# Nanobody replacements against an HPt domain-containing protein

Our target was an HPt domain-containing protein from Cyclobacteriaceae.

Target sequence: MIQLYADLKQKILEIAEGDEDFYKELTQAIYNGLIELKEVYSQGANEKDDLKIQQIRHKVKPTLMMFEFQTLIDELQLGKEIIESVGFNHEFYAHLEKFNNSLEDAIANTKLLLE

Starting nanobody: EVQLVESGGGVVQPGGSLRLSCAASGFVSSRDLMYWYRQAAGIERELIATITHRGKAFYVDSVKGRFTISRDNSENTMYLQMNSLRAEDTGLYYCARLSYRRNGYEYWGQGTLVTVSS

The two are predicted to dock like this:
Amino acid sequence: MIQLYADLKQKILEIAEGDEDFYKELTQAIYNGLIELKEVYSQGANEKDDLKIQQIRHKVKPTLMMFEFQTLIDELQLGKEIIESVGFNHEFYAHLEKFNNSLEDAIANTKLLLE
Amino acid sequence: EVQLVESGGGVVQPGGSLRLSCAASGFVSSRDLMYWYRQAAGIERELIATITHRGKAFYVDSVKGRFTISRDNSENTMYLQMNSLRAEDTGLYYCARLSYRRNGYEYWGQGTLVTVSS
């Protein structure tokens, strides 16, 4: 939602400390990470490949934590719990649909900051 | 070539303390995100703490108030002060860096073993 990411620019600016080149580098890195997360997570889901999903979750989590993408963190945790309990079942693919929508929202809001 | 080397692991009793260090060799950016993971036997590794280039730290709930992450950019070194250690803190502790200038490239250490036993 728009309000969910209203503070994203300010969070990136705070870490960049007014360094415009670093702000651009951080914003690009966030965007690239979200794109990779969407692609690899969906590929892992389609292949029923838990290792691929574990690997992309671990790769992105430090960035998601630093920029406070809490909705994505919570949904990644939910996906992990579903896989561990029942595997790649209807609950997981319902989660995947919601997760992909949340990812598209995050990607779109980050892309606006790349100008 | 960048290499990360952890040190400071060992055997301690419950309630004890350890200080882990992670030194980088080669060229690294002071702007890298740095973090610690740990892995107990038979368990998926878990992120435990991150620190930004400004020293802002984030912790998972299981270590909050007991662990302190810090960094010294002039020495390209990160630290983890671990206090009030518990048996469940036993595991292999990995340091890592994420380089935003290298499009999110990650560097990982080999790990240092921490054993908390009574």

Every structure and every shift in binding here came from computation, not measurement.

## F58→N

We began with the starting nanobody as the baseline. Its F58, in CDR2 and numbered sequentially along the chain, lay against target M65 and M66. With asparagine there, predicted binding was unchanged.

N58 kept only M65, while binder T50 reached that same methionine and binder K56 paired with target E68. Those gains may have offset the missing ring. The baseline kept phenylalanine.

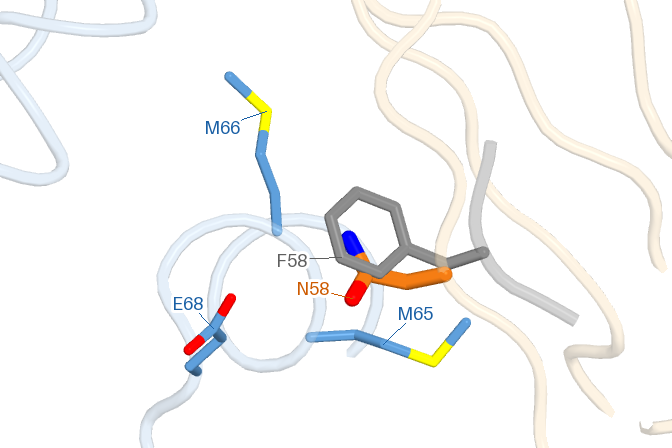
F58→N, with the old side chain in gray, the new one in orange, and target M65, M66 and E68 in blue. Throughout, dashed lines are the polar contacts of just the one model drawn; the description keeps to bonds found in a majority of the models.

## R31→I

In CDR1, binder R31 formed a salt bridge with target D19 and leaned on target F22. Isoleucine was predicted to be neutral.

I31 gave up the bridge but stayed against F22, and binder Y100 picked up target T63. The charge seemed dispensable, though removing it earned no place in the baseline.

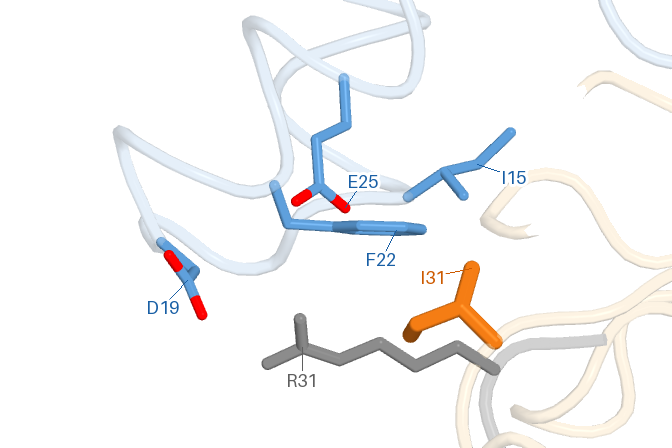
R31→I beside target I15, D19, F22 and E25.

## F58→Y

What about adding a hydroxyl to the binder ring that covered target M65 and M66? This mutant came out level with the baseline in the prediction.

Y58 held both methionines and hydrogen-bonded to the backbone of M66. A new hydrogen bond often just replaces one to water, which may be why it brought no advantage.

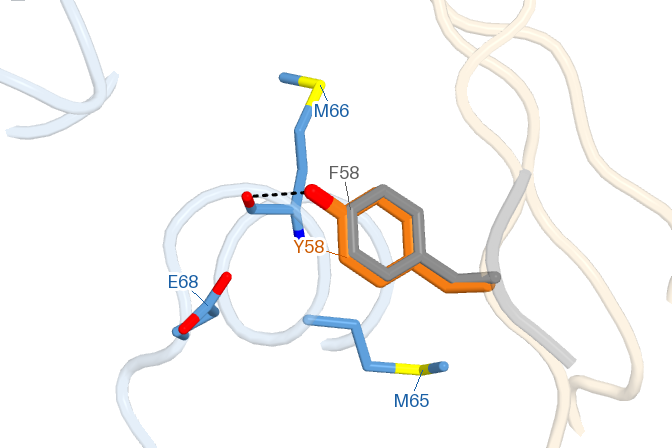
F58→Y with target M65, M66 and E68.

## N103→Y

Over in CDR3, binder N103 hydrogen-bonded to target N32. When tyrosine took its place, predicted affinity held steady.

The large ring only grazed N32, and the hydrogen bond was gone, suggesting that this bond had contributed little.

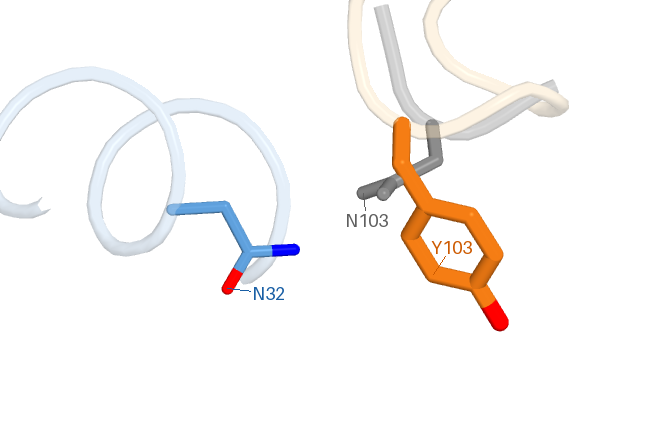
N103→Y near target N32.

## H53→V

Binder H53, in CDR2, touched target I15 and F22 and hydrogen-bonded to the I15 backbone. Valine left predicted binding unchanged.

V53 kept just a faint contact with I15, while binder K56 formed a salt bridge with target E68. Either the histidine mattered little or the new bridge compensated.

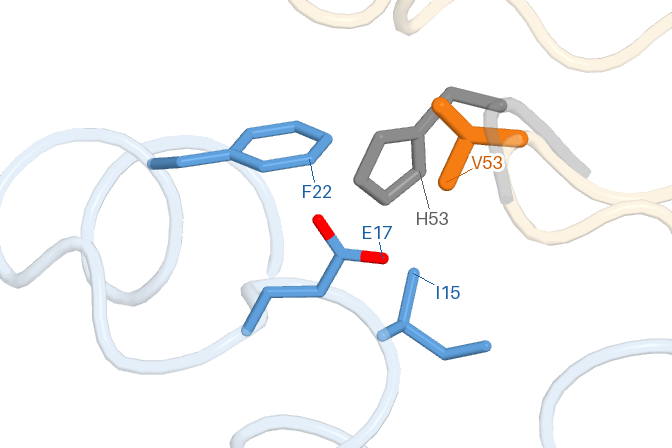
H53→V among target I15, E17 and F22.

## N103→L

Back at binder N103, the partner of target N32, the next replacement was leucine, similar in size but nonpolar. Predicted affinity fell.

The mutant could not be placed reliably on the target, so we had no contacts to explain the drop. Losing the hydrogen bond was probably not the whole story, since tyrosine had lost it too.

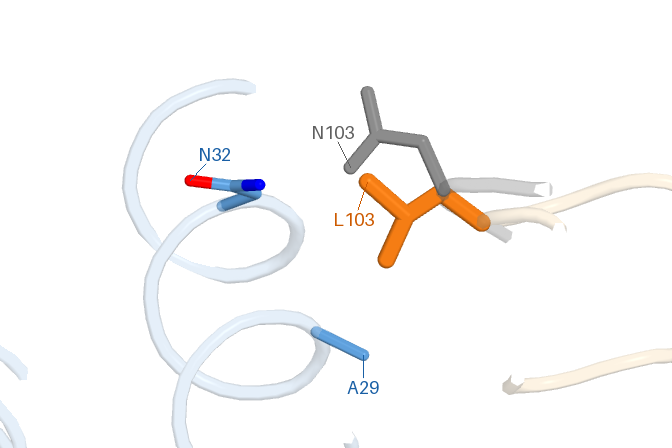
N103→L with target A29 and N32.

## L33→S

Binder L33, in CDR1, rested on target P62 and M66. Replacing it with serine was predicted to destabilize the complex.

No trustworthy bound structure emerged. A reasonable inference was that a short, polar side chain could not cover this greasy proline and methionine surface as leucine had, and leucine stayed.

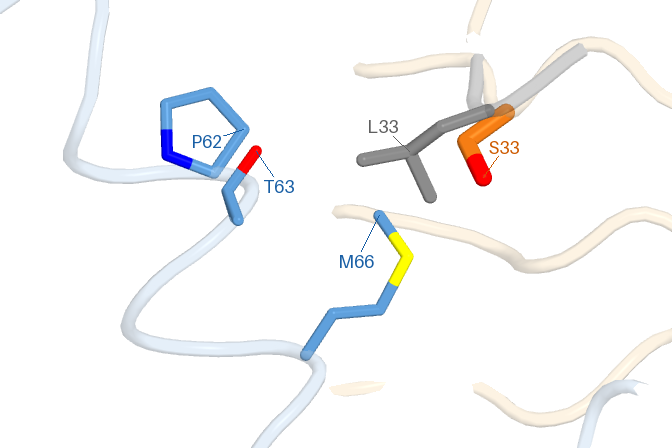
L33→S beside target P62, T63 and M66.

## Y35→P

Target P62 also supported binder Y35, in CDR1, which this mutant changed to proline. The replacement was predicted to be neutral.

P35 still touched P62. Elsewhere, binder R31 paired with target E25 and binder E44 reached target K80, while binder R45 left target H58. The interface apparently adjusted without needing the aromatic ring.

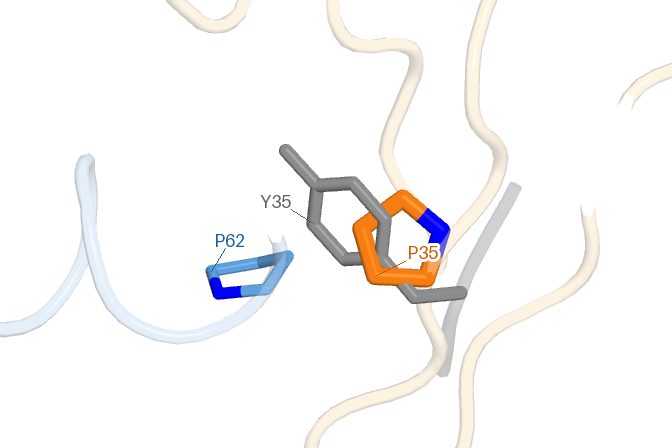
Y35→P next to target P62.

## N103→S

Serine offered a shorter polar side chain where binder N103 had bonded to target N32. Predicted affinity neither rose nor fell.

S103 made no lasting contact with the target. Binder E44 gained target K80, and binder R101 stopped packing against target E25. As with tyrosine, the bond to N32 looked optional, leaving leucine's penalty unexplained.

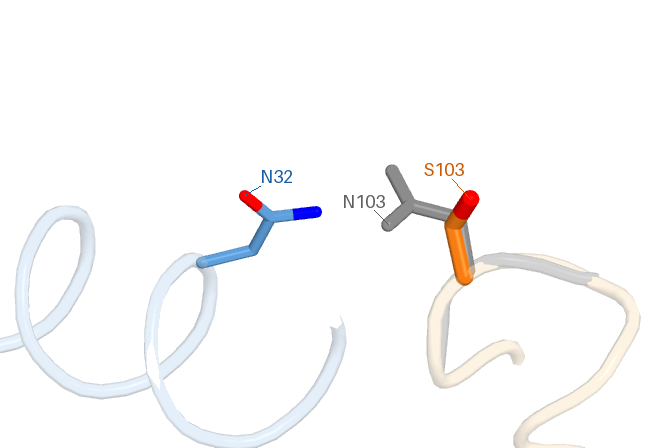
N103→S with target N32.

## E106→R

Binder E106, in CDR3, lay against target K59. Arginine reversed its charge, and the mutant came out behind in the prediction.

Its position on the target was too uncertain to interpret. Placing a positive charge beside a lysine plausibly caused repulsion, although arginine's extra bulk could also have mattered.

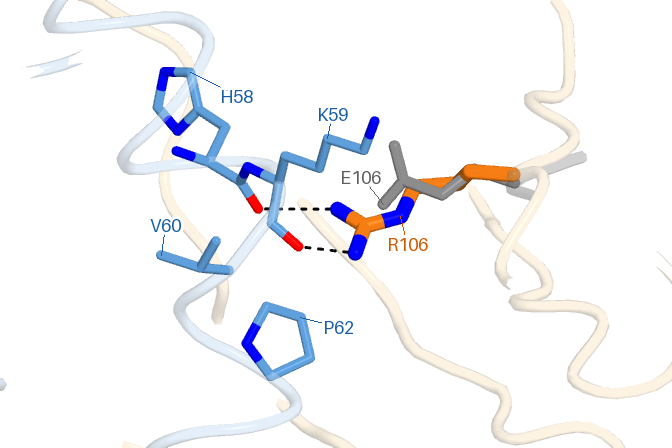
E106→R near target H58, K59, V60 and P62.

## R31→Y

Could tyrosine stand in for binder R31 against target D19 and F22? Predicted binding was unchanged, so the starting nanobody remained the baseline.

Y31 traded the salt bridge for a hydrogen bond to D19 and kept F22, while binder T52 reached target I15. Arginine, isoleucine and tyrosine all touched F22, which may explain their similar showing.

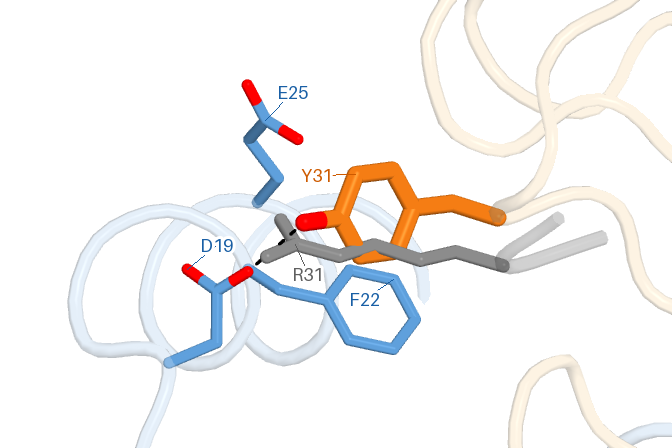
R31→Y alongside target D19, F22 and E25.

## T52→A

Binder T52, in CDR2, sat against target M66. Alanine trimmed away its hydroxyl and a methyl group. Predicted affinity rose, and this mutant became the baseline.

A52 touched both target I15 and M66. Binder K56 gained a salt bridge with target E14, and binder F58 reached target E68, while packing was lost between binder H53 and target I15, and between binder Y100 and target M66. A smaller, nonpolar residue may have let the loop settle more comfortably onto this hydrophobic patch.

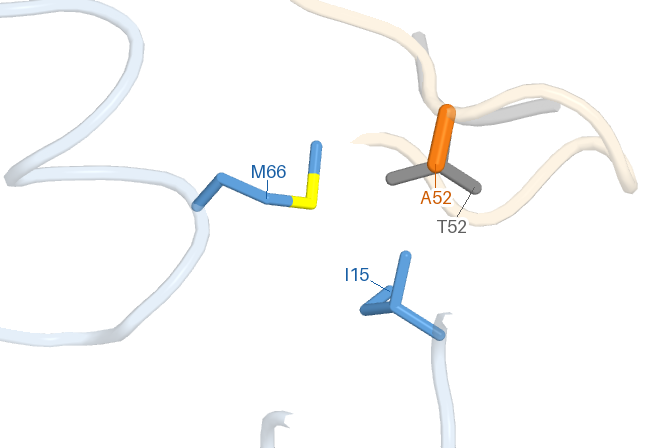
T52→A with target I15 and M66.

## R54→K

With A52 in place, lysine replaced binder R54, a CDR2 residue that lay along target E17 and formed a salt bridge with it. The exchange was predicted to be neutral.

K54 reproduced both interactions, so the two positive side chains seemed interchangeable. The baseline kept arginine.

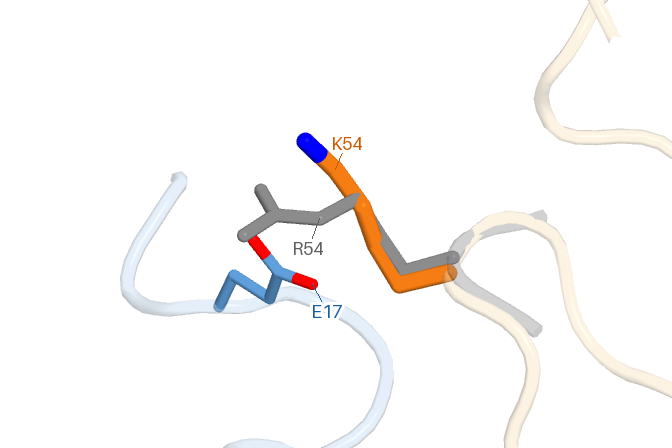
R54→K beside target E17.

## F58→N on the A52 baseline

Binder F58 now touched target E68 as well as M65 and M66. Asparagine, tried in this new setting, came out even in the prediction and was not kept.

N58 again held only M65. Binder K56 lost its bridge to target E14, and binder N103 and E106 stopped packing against target N32 and K59, respectively. The contacts did not explain why these losses were tolerated.

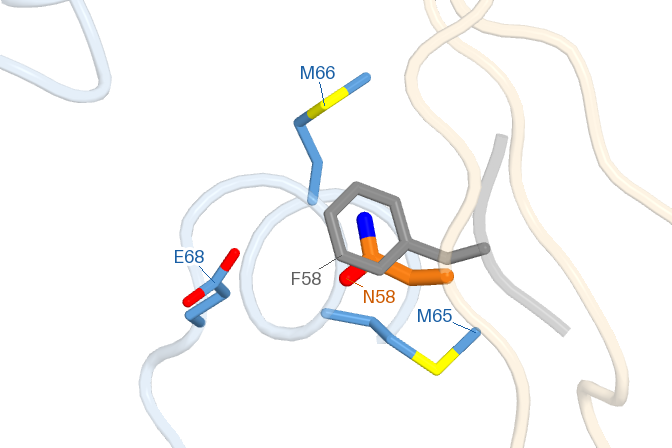
F58→N near target M65, M66 and E68.

## Y100→W

In CDR3, binder Y100 rested on target L26 and A29. Tryptophan, with its larger ring system, was predicted to be beneficial, and it joined A52 in the baseline.

W100 retained both contacts and extended to target F22, E25, T63 and F67. The indole probably filled this largely hydrophobic space between helices more completely than tyrosine had.

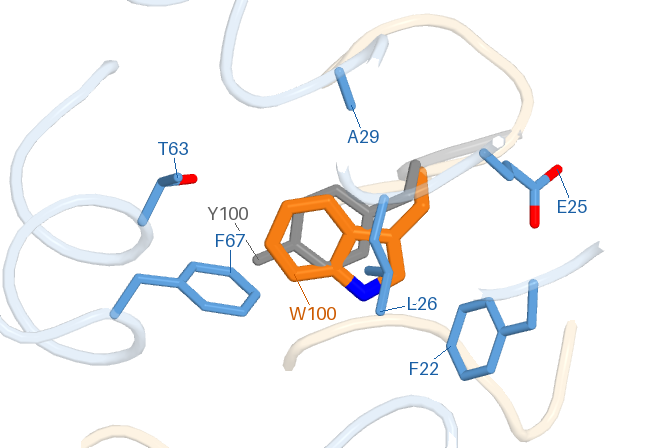
Y100→W among target F22, E25, L26, A29, T63 and F67.

## T50→S

In this baseline, binder T50 of CDR2 touched target M65. Serine kept the hydroxyl and removed the methyl group. Predicted binding was reduced, so threonine stayed.

S50 lost M65 and merely brushed target M66, suggesting that the methyl had supplied useful packing. Trimming a threonine thus had opposite predicted effects at binder positions 50 and 52.

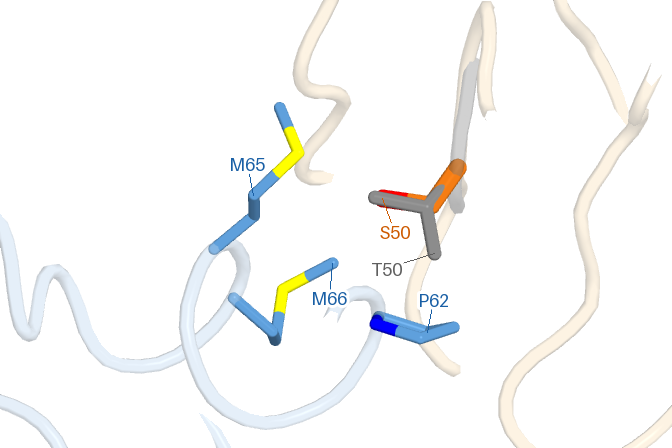
T50→S with target P62, M65 and M66.

## R54→I

Binder R54 still lay along target E17 and paired with its charge. With uncharged, branched isoleucine there, predicted affinity rose sharply, and the replacement was kept.

I54 nestled against target E14, I15 and E17. Binder H53 gained a hydrogen bond to the target I15 backbone and binder K56 reached target M66, while binder R101 lost its salt bridge with target E25. Compact packing, with a better-seated CDR2, seemed worth more than the charge pair that arginine or lysine had offered.

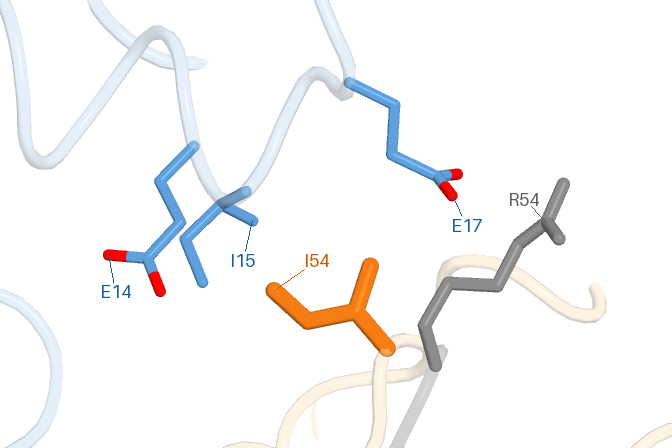
R54→I beside target E14, I15 and E17.

## T52→A + Y100→W + R54→I

The best design overall carried these three replacements and came out far ahead of the start in the prediction, with a confidently modelled interface.

Final sequence: EVQLVESGGGVVQPGGSLRLSCAASGFVSSRDLMYWYRQAAGIERELIATIAHIGKAFYVDSVKGRFTISRDNSENTMYLQMNSLRAEDTGLYYCARLSWRRNGYEYWGQGTLVTVSS

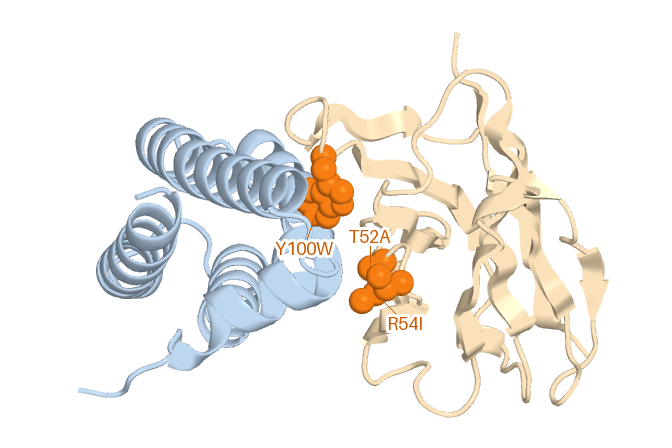
The whole final complex, with the target in pale blue, the binder in pale orange, and T52→A + Y100→W + R54→I as orange spheres.

So what did this target want from a binder? The predictions favored well-fitted nonpolar side chains: a small alanine at binder position 52 over target M66, isoleucine at 54 against target E14, I15 and E17, and a broad tryptophan at 100 among target F22, L26 and F67. They also favored keeping binder L33 on target P62 and M66, binder T50 on target M65, and binder E106 beside target K59. The binder's framework residues Y37, E44, R45 and L47 covered the area around target H58 and P62, but their importance went untested.

Binder positions 31, 35, 53 and 58 tolerated the replacements tried, and individual hydrogen bonds or salt bridges were poor guides to the outcome. What the predictions disfavored was serine at the binder's packing positions 33 and 50, arginine at 106 facing a target lysine and, for unclear reasons, leucine at 103.